# Fitting a minibinder to janus-B

The surface we are looking at is a stretch of β-strands, where tyrosines and an isoleucine lie among charged side chains, bordered by loops and the start of a helix. It belongs to our target, the sex-regulated protein janus-B from ticks (Ixodoidea), and a 66-residue minibinder covers it with two helices.

Here is the target: MCSVTAALNNIADVNLEVGRSRYVLIKAYEKEDEDSYKYIVRGSVLAANHTEVYDKEQAALKAAGLESECVGGGYIIHLPDTKELKVYGNSQTYGKADHAKATEILKKQYPTYSSITWSNDVIV

And here is the starting binder: QSAAAYAGMTRAERLRQIDIEVDALLDRAEPIMYKRAAEEYPGGKPMSADDFLRMLKEVVQELKNQ

A model of the two together, with the target as the first chain:
């Protein structure tokens, strides 16, 4: 019974590197109950594209017994020295994520950060 | 050669290729942006996220204009 709830609770809400990351917004959910879900943020500096970010995270979610959907992507500038996050851009592969939703998740994860904002800017 | 060679990519493959090309431009722009940031923020003053984005956008536009 609690193992289904434990699987969602055990995956991190945010996994994000320092610097300019490619990020994806992921809906993770229980296979048997799609109403049991959460959105998570995953960002990588070293990934070559958004597909690499999502494929890695999809595999990890499946290993944890969860299904998932990538619901968009973009970029995150993560500057711990100034305690700032900026969410922007899009992914050609997955489309533009709901950056406001990603920002809400980030604010919960980084409550001491001075600025966590988003923009519709696409700089390329 | 024919249009079939270009039609051999799926939509997903084309979009992935566009992502790769966008990221290559950003990867080229980023070190230029950091070099300029070192001049604007001498002595290690932290750059804000808004400054980072502004400066990166400026370099990207210059590279596109070359």
């Amino acid at each position: 019974m609690c193992s289904v709830t434990a699987a969602l609770n055990n995956i991190a809400d945010v996994n994000l590197e320092v610097g300019r990351s490619r990020y994806v917004l992921i809906k993770a959910y229980e296979k048997e109950d799609e109403d049991s879900y959460k959105y998570i943020v995953r960002g990588s500096v070293l990934a070559a594209n958004h597909t690499e970010v999502y494929d890695k995270e999809q595999a990890a979610l499946k290993a944890a017994g969860l299904e998932s959907e990538c619901v968009g992507g973009g970029y995150i500038i993560h500057l711990p020295d100034t305690k700032e996050l900026k969410v922007y851009g899009n992914s050609q592969t997955y489309g533009k994520a709901d950056h406001a939703k990603a920002t809400e998740i980030l604010k919960k994860q980084y409550p001491t950060y001075s600025s966590i904002t988003w923009s519709n800017d696409v700089i390329v | 050669q024919s249009a079939a060679a270009y039609a051999g990519m799926t939509r997903a493959e084309r979009l992935r290729q566009i992502d790769i090309e966008v990221d290559a431009l950003l990867d080229r722009a980023e070190p230029i942006m950091y070099k300029r940031a070192a001049e604007e923020y001498p002595g290690g003053k932290p750059m804000s996220a808004d400054d980072f984005l502004r400066m990166l956008k400026e370099v990207v536009q210059e590279l596109k204009n070359q």

The binder's first helix sets acidic side chains against the target's Arg20 and Arg22, while its second lies over the target's Ile77, Tyr88 and Ile123. Every structure and effect you will see is computed rather than measured, resting on a model's assessment of a predicted interface.

Mutations are always in the binder, and we compare each mutant with the parent, the best design so far.

## 1. Asp23Ala and Val60Leu

Asp23, in the first helix, makes a salt bridge to target Arg22 and a hydrogen bond to Tyr75. Val60, in the second, rests on target Ile123 and Val124. Mutating both is predicted to be strongly deleterious, and no reliable pose emerges. Losing the polar contacts is a plausible cause, though the larger leucine may contribute.

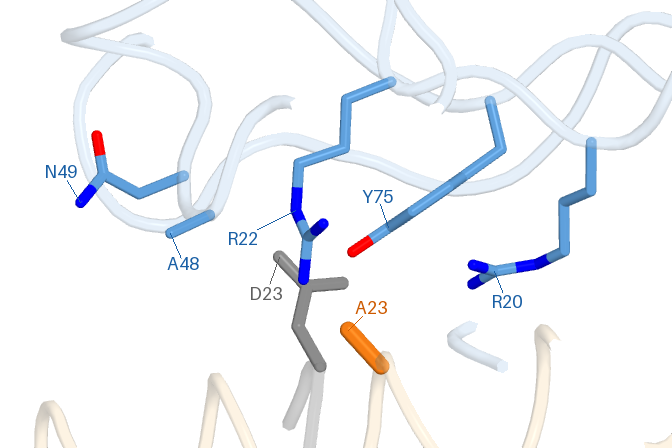
Asp23Ala, with the old side chain gray, the new one orange, and target residues including Arg22 and Tyr75 blue. Only one of the repeated predictions is pictured each time, with dashes for its possible hydrogen bonds; the discussion ignores those that don't recur across predictions.

## 2. Pro46Lys

In the loop between the helices, Pro46 touches target Thr82. Lysine here is predicted to be neutral, so we keep proline. The contact survives, suggesting that it does not depend on the proline ring.

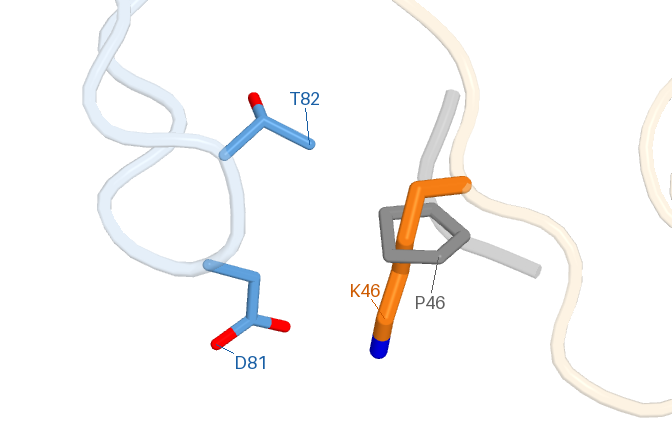
Pro46Lys beside target Asp81 and Thr82.

## 3. Ile18Arg and Asp23Asn

Ile18 leans from the first helix onto target Gln92, and Asp23, remember, pairs with target Arg22. This mutant ranks level with the parent, which stays. Arg18 still meets Gln92, while Asn23 hydrogen-bonds to Arg22 and touches target Asn49. The charge at position 23 may therefore be dispensable, unless the mutations offset each other.

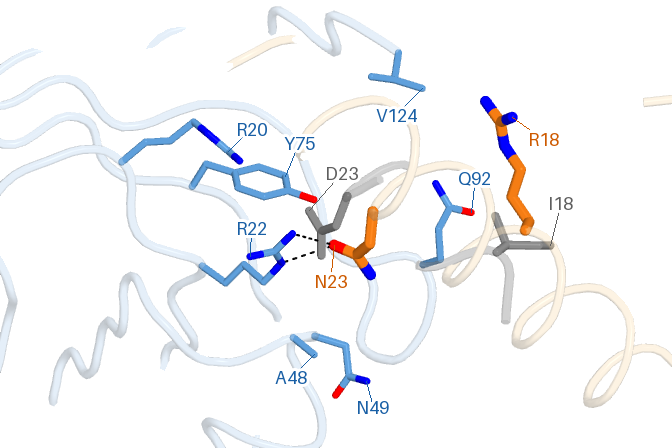
Ile18Arg and Asp23Asn with target Arg22, Asn49, Tyr75 and Gln92.

## 4. Ile18Ser and Leu26Trp

Again we change the residue on target Gln92, now together with Leu26, which nestles among target Arg20, Tyr75, Ile123 and Val124. The pair is predicted to impair binding. Serine keeps Gln92, but tryptophan retains only Arg20, probably because its ring is too bulky for the space leucine fills.

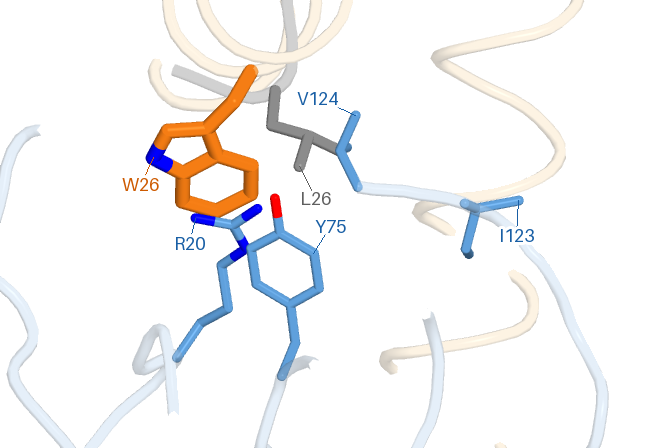
Leu26Trp with target Arg20, Tyr75, Ile123 and Val124.

## 5. Lys57Phe

On the second helix, Lys57 lies against target Ile123. With phenylalanine there, the design ranks lower. The ring meets target Tyr88 instead, and binder Leu53 also loses Ile123. Added hydrophobic surface seems a poor trade when it disturbs the packing around it.

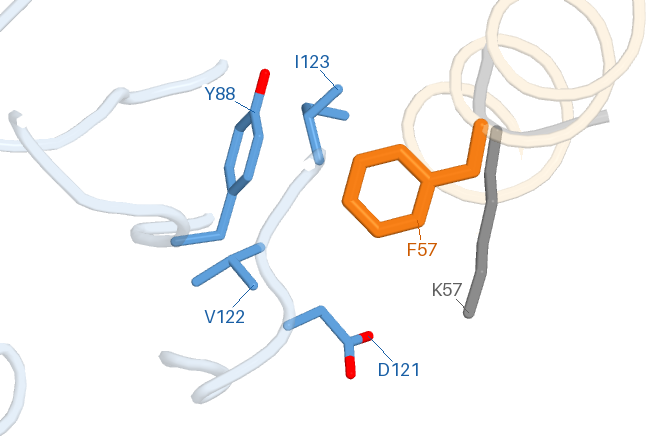
Lys57Phe near target Tyr88, Asp121 and Ile123.

## 6. Asp23Glu and Lys64Asn

Here we lengthen the acid that engages target Arg22 and Tyr75, and replace Lys64, which only grazes target Val124. The mutant ranks far lower and cannot be placed with confidence. Since Lys64 is peripheral, I suspect glutamate's extra methylene: the charge is the same, but hydrogen bonds also depend on reach.

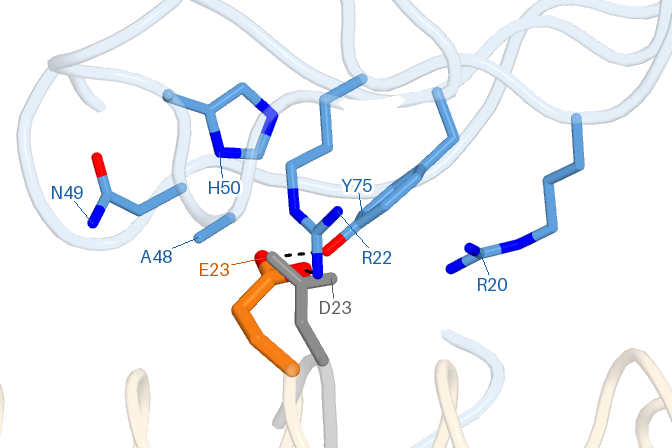
Asp23Glu with target Arg22, Asn49 and Tyr75.

## 7. Ile18Asn and Leu26Trp

Asparagine now replaces the isoleucine on target Gln92, and tryptophan again replaces the leucine among target Arg20, Tyr75, Ile123 and Val124. Binding is predicted to be severely impaired. We have no trustworthy pose to inspect. Crowding by tryptophan would fit both mutants that carry it, and their difference suggests that position 18 matters too.

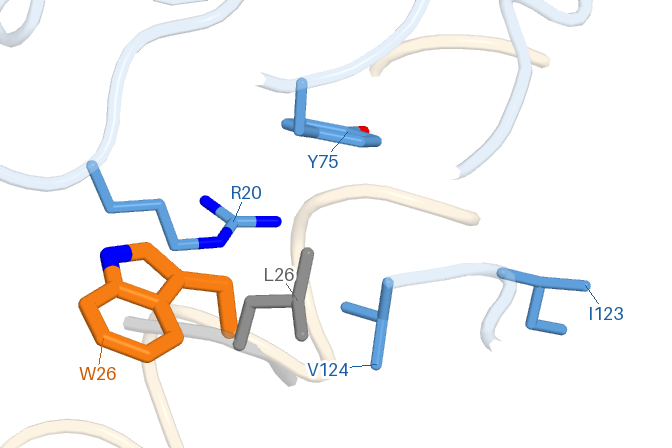
Leu26Trp amid target Arg20, Tyr75, Ile123 and Val124.

## 8. Phe52Tyr

Phe52, on the second helix, sits against target Arg20 and Ile77. Adding a hydroxyl is predicted to be beneficial, and this mutant becomes the parent. Tyrosine keeps the same partners and shows no new hydrogen bond, so the contacts do not explain the gain.

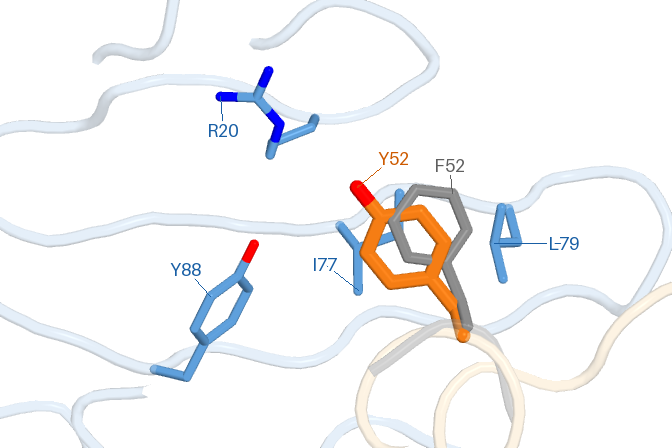
Phe52Tyr with target Arg20, Ile77, Leu79 and Tyr88.

## 9. Ile18Lys and Asp23Asn

We return to Ile18, on target Gln92, and Asp23, on target Arg22 and Tyr75. This combination ranks higher, and we carry both mutations forward. Lys18 keeps Gln92, while Asn23 hydrogen-bonds to Arg22, Tyr75 and the backbone of target Ala48. An amide can donate hydrogen bonds as well as accept them, which may suit this site, but we cannot credit either mutation alone.

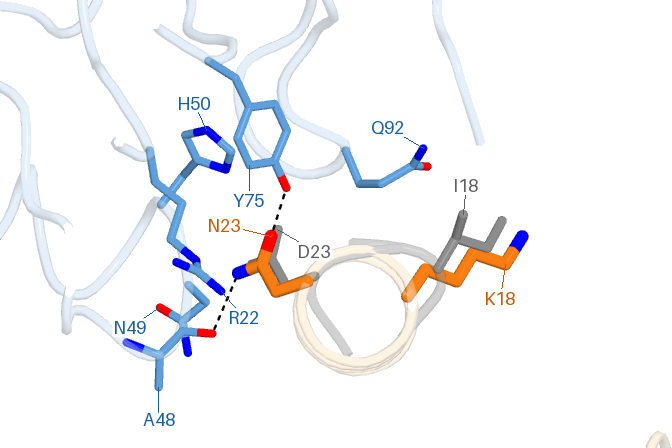
Ile18Lys and Asp23Asn with target Arg22, Ala48, Tyr75 and Gln92.

## 10. Ile20Glu and Glu40Leu

Both positions are in the first helix: Ile20 just brushes target Ala48 and Asn49, and Glu40 has no lasting target contact. Together the mutations are predicted to improve binding, giving us a new parent. Glu20 hydrogen-bonds to Asn49, which binder Arg16 now touches too, while Leu40 stays off the interface. A polar partner for Asn49 is the likelier explanation, though the effects are not separated.

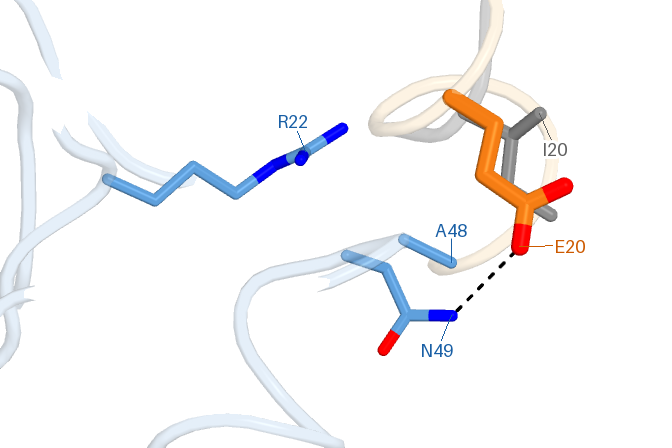
Ile20Glu beside target Arg22, Ala48 and Asn49.

## 11. Lys18Leu and Asp19Tyr

Lys18 rests on target Gln92. Asp19, which began against the target loop from Ser91 to Thr93, now forms a salt bridge with target Arg22 and hydrogen-bonds to His50. Replacing both is predicted to be highly deleterious, leaving no dependable pose. A bulky, uncharged ring probably cannot sustain the aspartate's network, although leucine may share the blame.

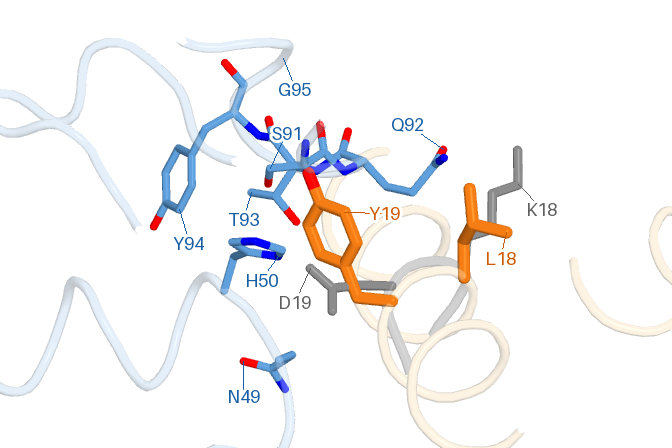
Lys18Leu and Asp19Tyr, overlaid on the parent's pose, with target Asn49, His50 and Gln92.

## 12. Asp27Arg and Tyr34Met

Farther along the first helix, Asp27 forms a salt bridge with target Arg20, and Tyr34 skims target Leu79. This mutant ranks below the parent. Neither new side chain holds a target contact, and setting one arginine opposite another presumably turns attraction into repulsion.

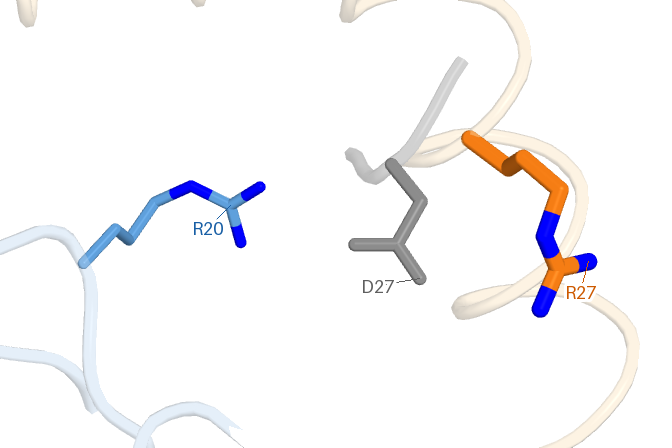
Asp27Arg and target Arg20.

## 13. Ala49Val and Tyr52Phe

Ala49, early in the second helix, touches target Glu84 and hydrogen-bonds to it through the binder's backbone; Tyr52 lies on target Ile77. The predicted effect is deleterious. Yet Val49 keeps Glu84 and adds target Ile77, Leu79, Leu85 and Lys86, and Phe52 gains neighbors too. More contact, you see, need not rank higher. Undoing the favorable tyrosine may account for the drop, so valine's role is uncertain.

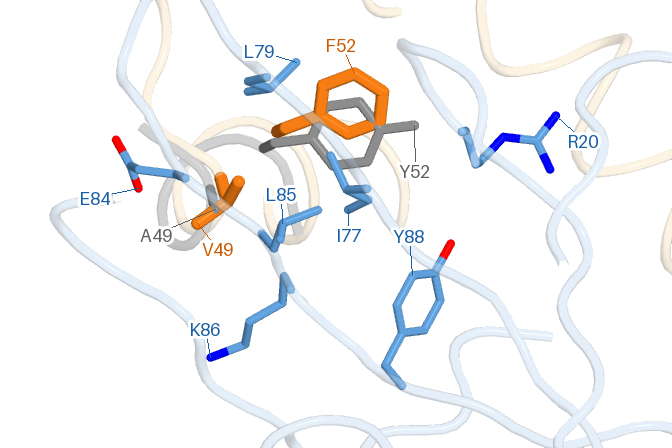
Ala49Val and Tyr52Phe with target Arg20, Ile77, Leu79 and Glu84.

## 14. Asp19Met

Now we mutate Asp19 alone, the partner of target Arg22, Asn49 and His50. Methionine is predicted to impair binding greatly, and the complex has no convincing arrangement. Like tyrosine, it lacks the compact carboxylate, and this time there is no second mutation to blame. I infer that this polar network helps anchor the helix.

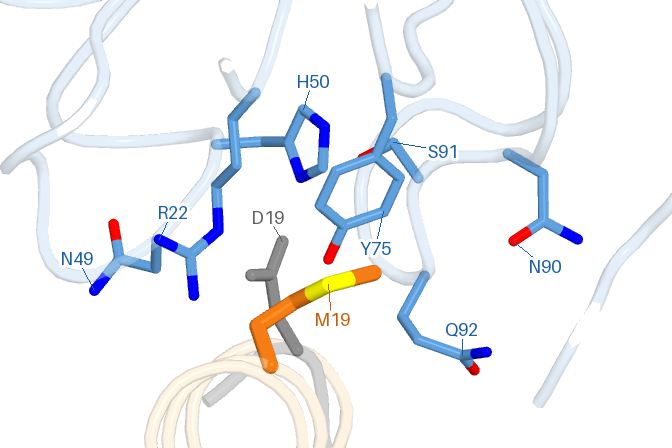
Asp19Met, overlaid on the parent's pose, with target Arg22, Asn49 and His50.

## 15. Arg16His and Asn23Asp

Arg16 lies against target Asn49 and Thr51; in this parent, Asn23 hydrogen-bonds to target Arg20 and touches Arg22. The mutant ranks lower. His16 hydrogen-bonds to Asn49 but leaves Thr51, and Asp23 recovers its salt bridge to Arg22 while binder Asp19 loses its own. Perhaps the aspartates compete for that arginine, though histidine could also be responsible.

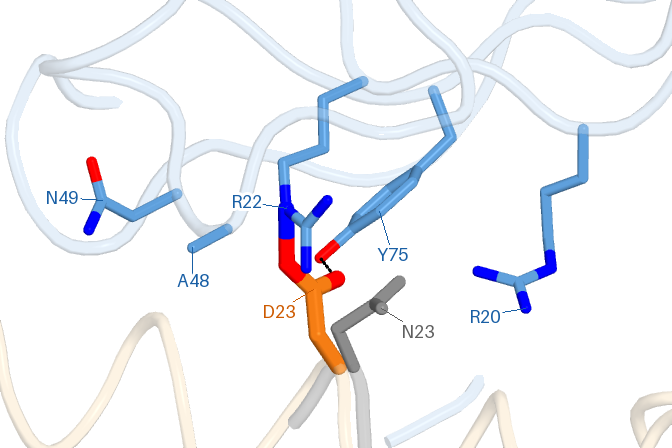
Asn23Asp with target Arg20, Arg22 and Tyr75.

## 16. Glu20Leu and Leu26Val

Glu20 hydrogen-bonds to target Asn49, and Leu26 spans target Arg20, Tyr75, Ile123 and Val124. With both replaced, the design ranks far below the parent. Leu20 hardly reaches Asn49, and Val26 keeps only Arg20. Valine seems too short where tryptophan seemed too large, although the lost hydrogen bond may matter as well.

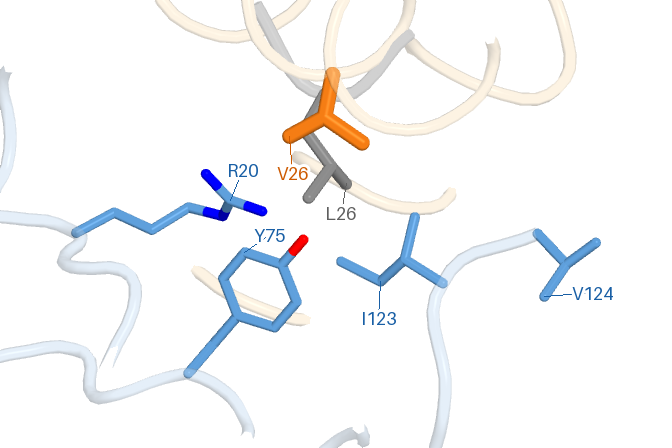
Leu26Val with target Arg20, Tyr75, Ile123 and Val124.

## 17. Ala49Arg and Lys64Arg

At opposite ends of the second helix, Ala49 sits against target Glu84 and Lys64 lightly touches target Val124. Arginines here are predicted to be strongly deleterious, and the binder's placement becomes uncertain. You might expect Arg49 to pair with Glu84, but where the backbone approaches so closely, there may be no room.

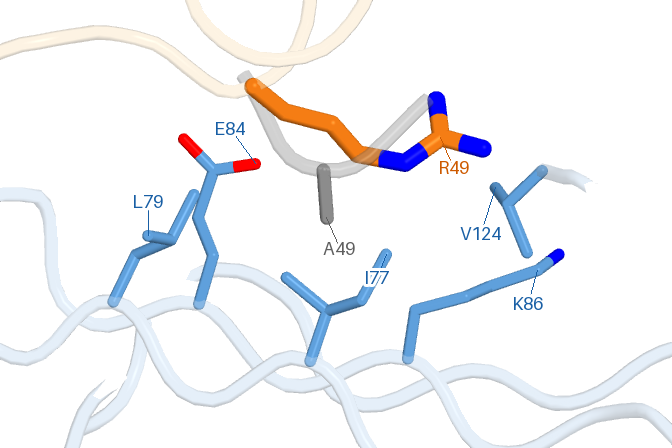
Ala49Arg with target Ile77, Leu79, Glu84 and Lys86.

## 18. Val22Ile

Val22, in the first helix, contacts target Val124. Isoleucine is predicted to be neutral, so the parent stands. It keeps Val124 and also reaches target Gln92, suggesting room for an extra carbon but little reward.

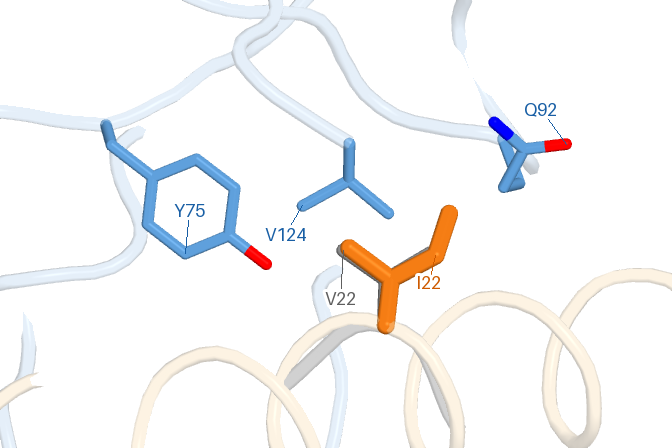
Val22Ile with target Tyr75, Gln92 and Val124.

## What this surface asks of a binder

Our best design is mutant 10, carrying Ile18Lys, Ile20Glu, Asp23Asn, Glu40Leu and Phe52Tyr. It ranks far higher than the start, and its interface is predicted with confidence.

Here is its sequence: QSAAAYAGMTRAERLRQKDEEVNALLDRAEPIMYKRAAELYPGGKPMSADDYLRMLKEVVQELKNQ

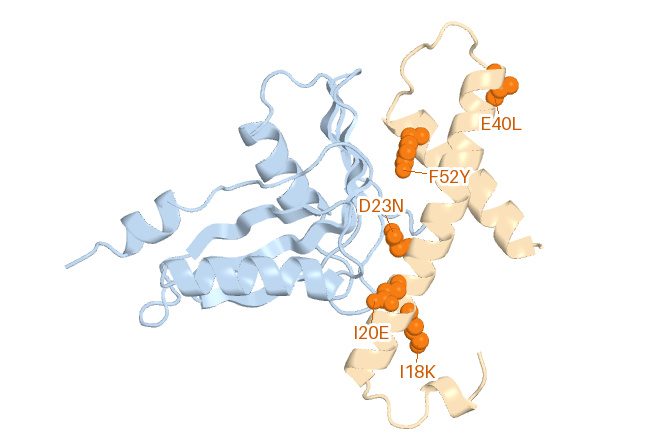
The whole final complex, with the target pale blue, the binder pale orange, and side chains that differ from the start as orange spheres.

Along the binder's first helix, the predictions favor well-matched polar groups. The clearest case is Asp19, facing target Arg22 and His50. Paired mutations also support Glu20 opposite target Asn49, Asp27 opposite target Arg20, and a short polar residue at 23, preferably asparagine. Beside them, Leu26 appears to be the size that suits target Tyr75, Ile123 and Val124.

On the second helix, they favor a small residue at 49 against target Glu84, tyrosine at 52 over target Ile77, and lysine rather than phenylalanine at 57, where it finally touches target Ile123 and forms a salt bridge with Asp121. Binder positions 22 and 46 tolerate the replacements tried.

What should you avoid? The predictions argue against hydrophobic replacements for Asp19 and, less cleanly, against alanine or glutamate at 23, resizing Leu26, a positive charge at 27, and a long side chain at 49.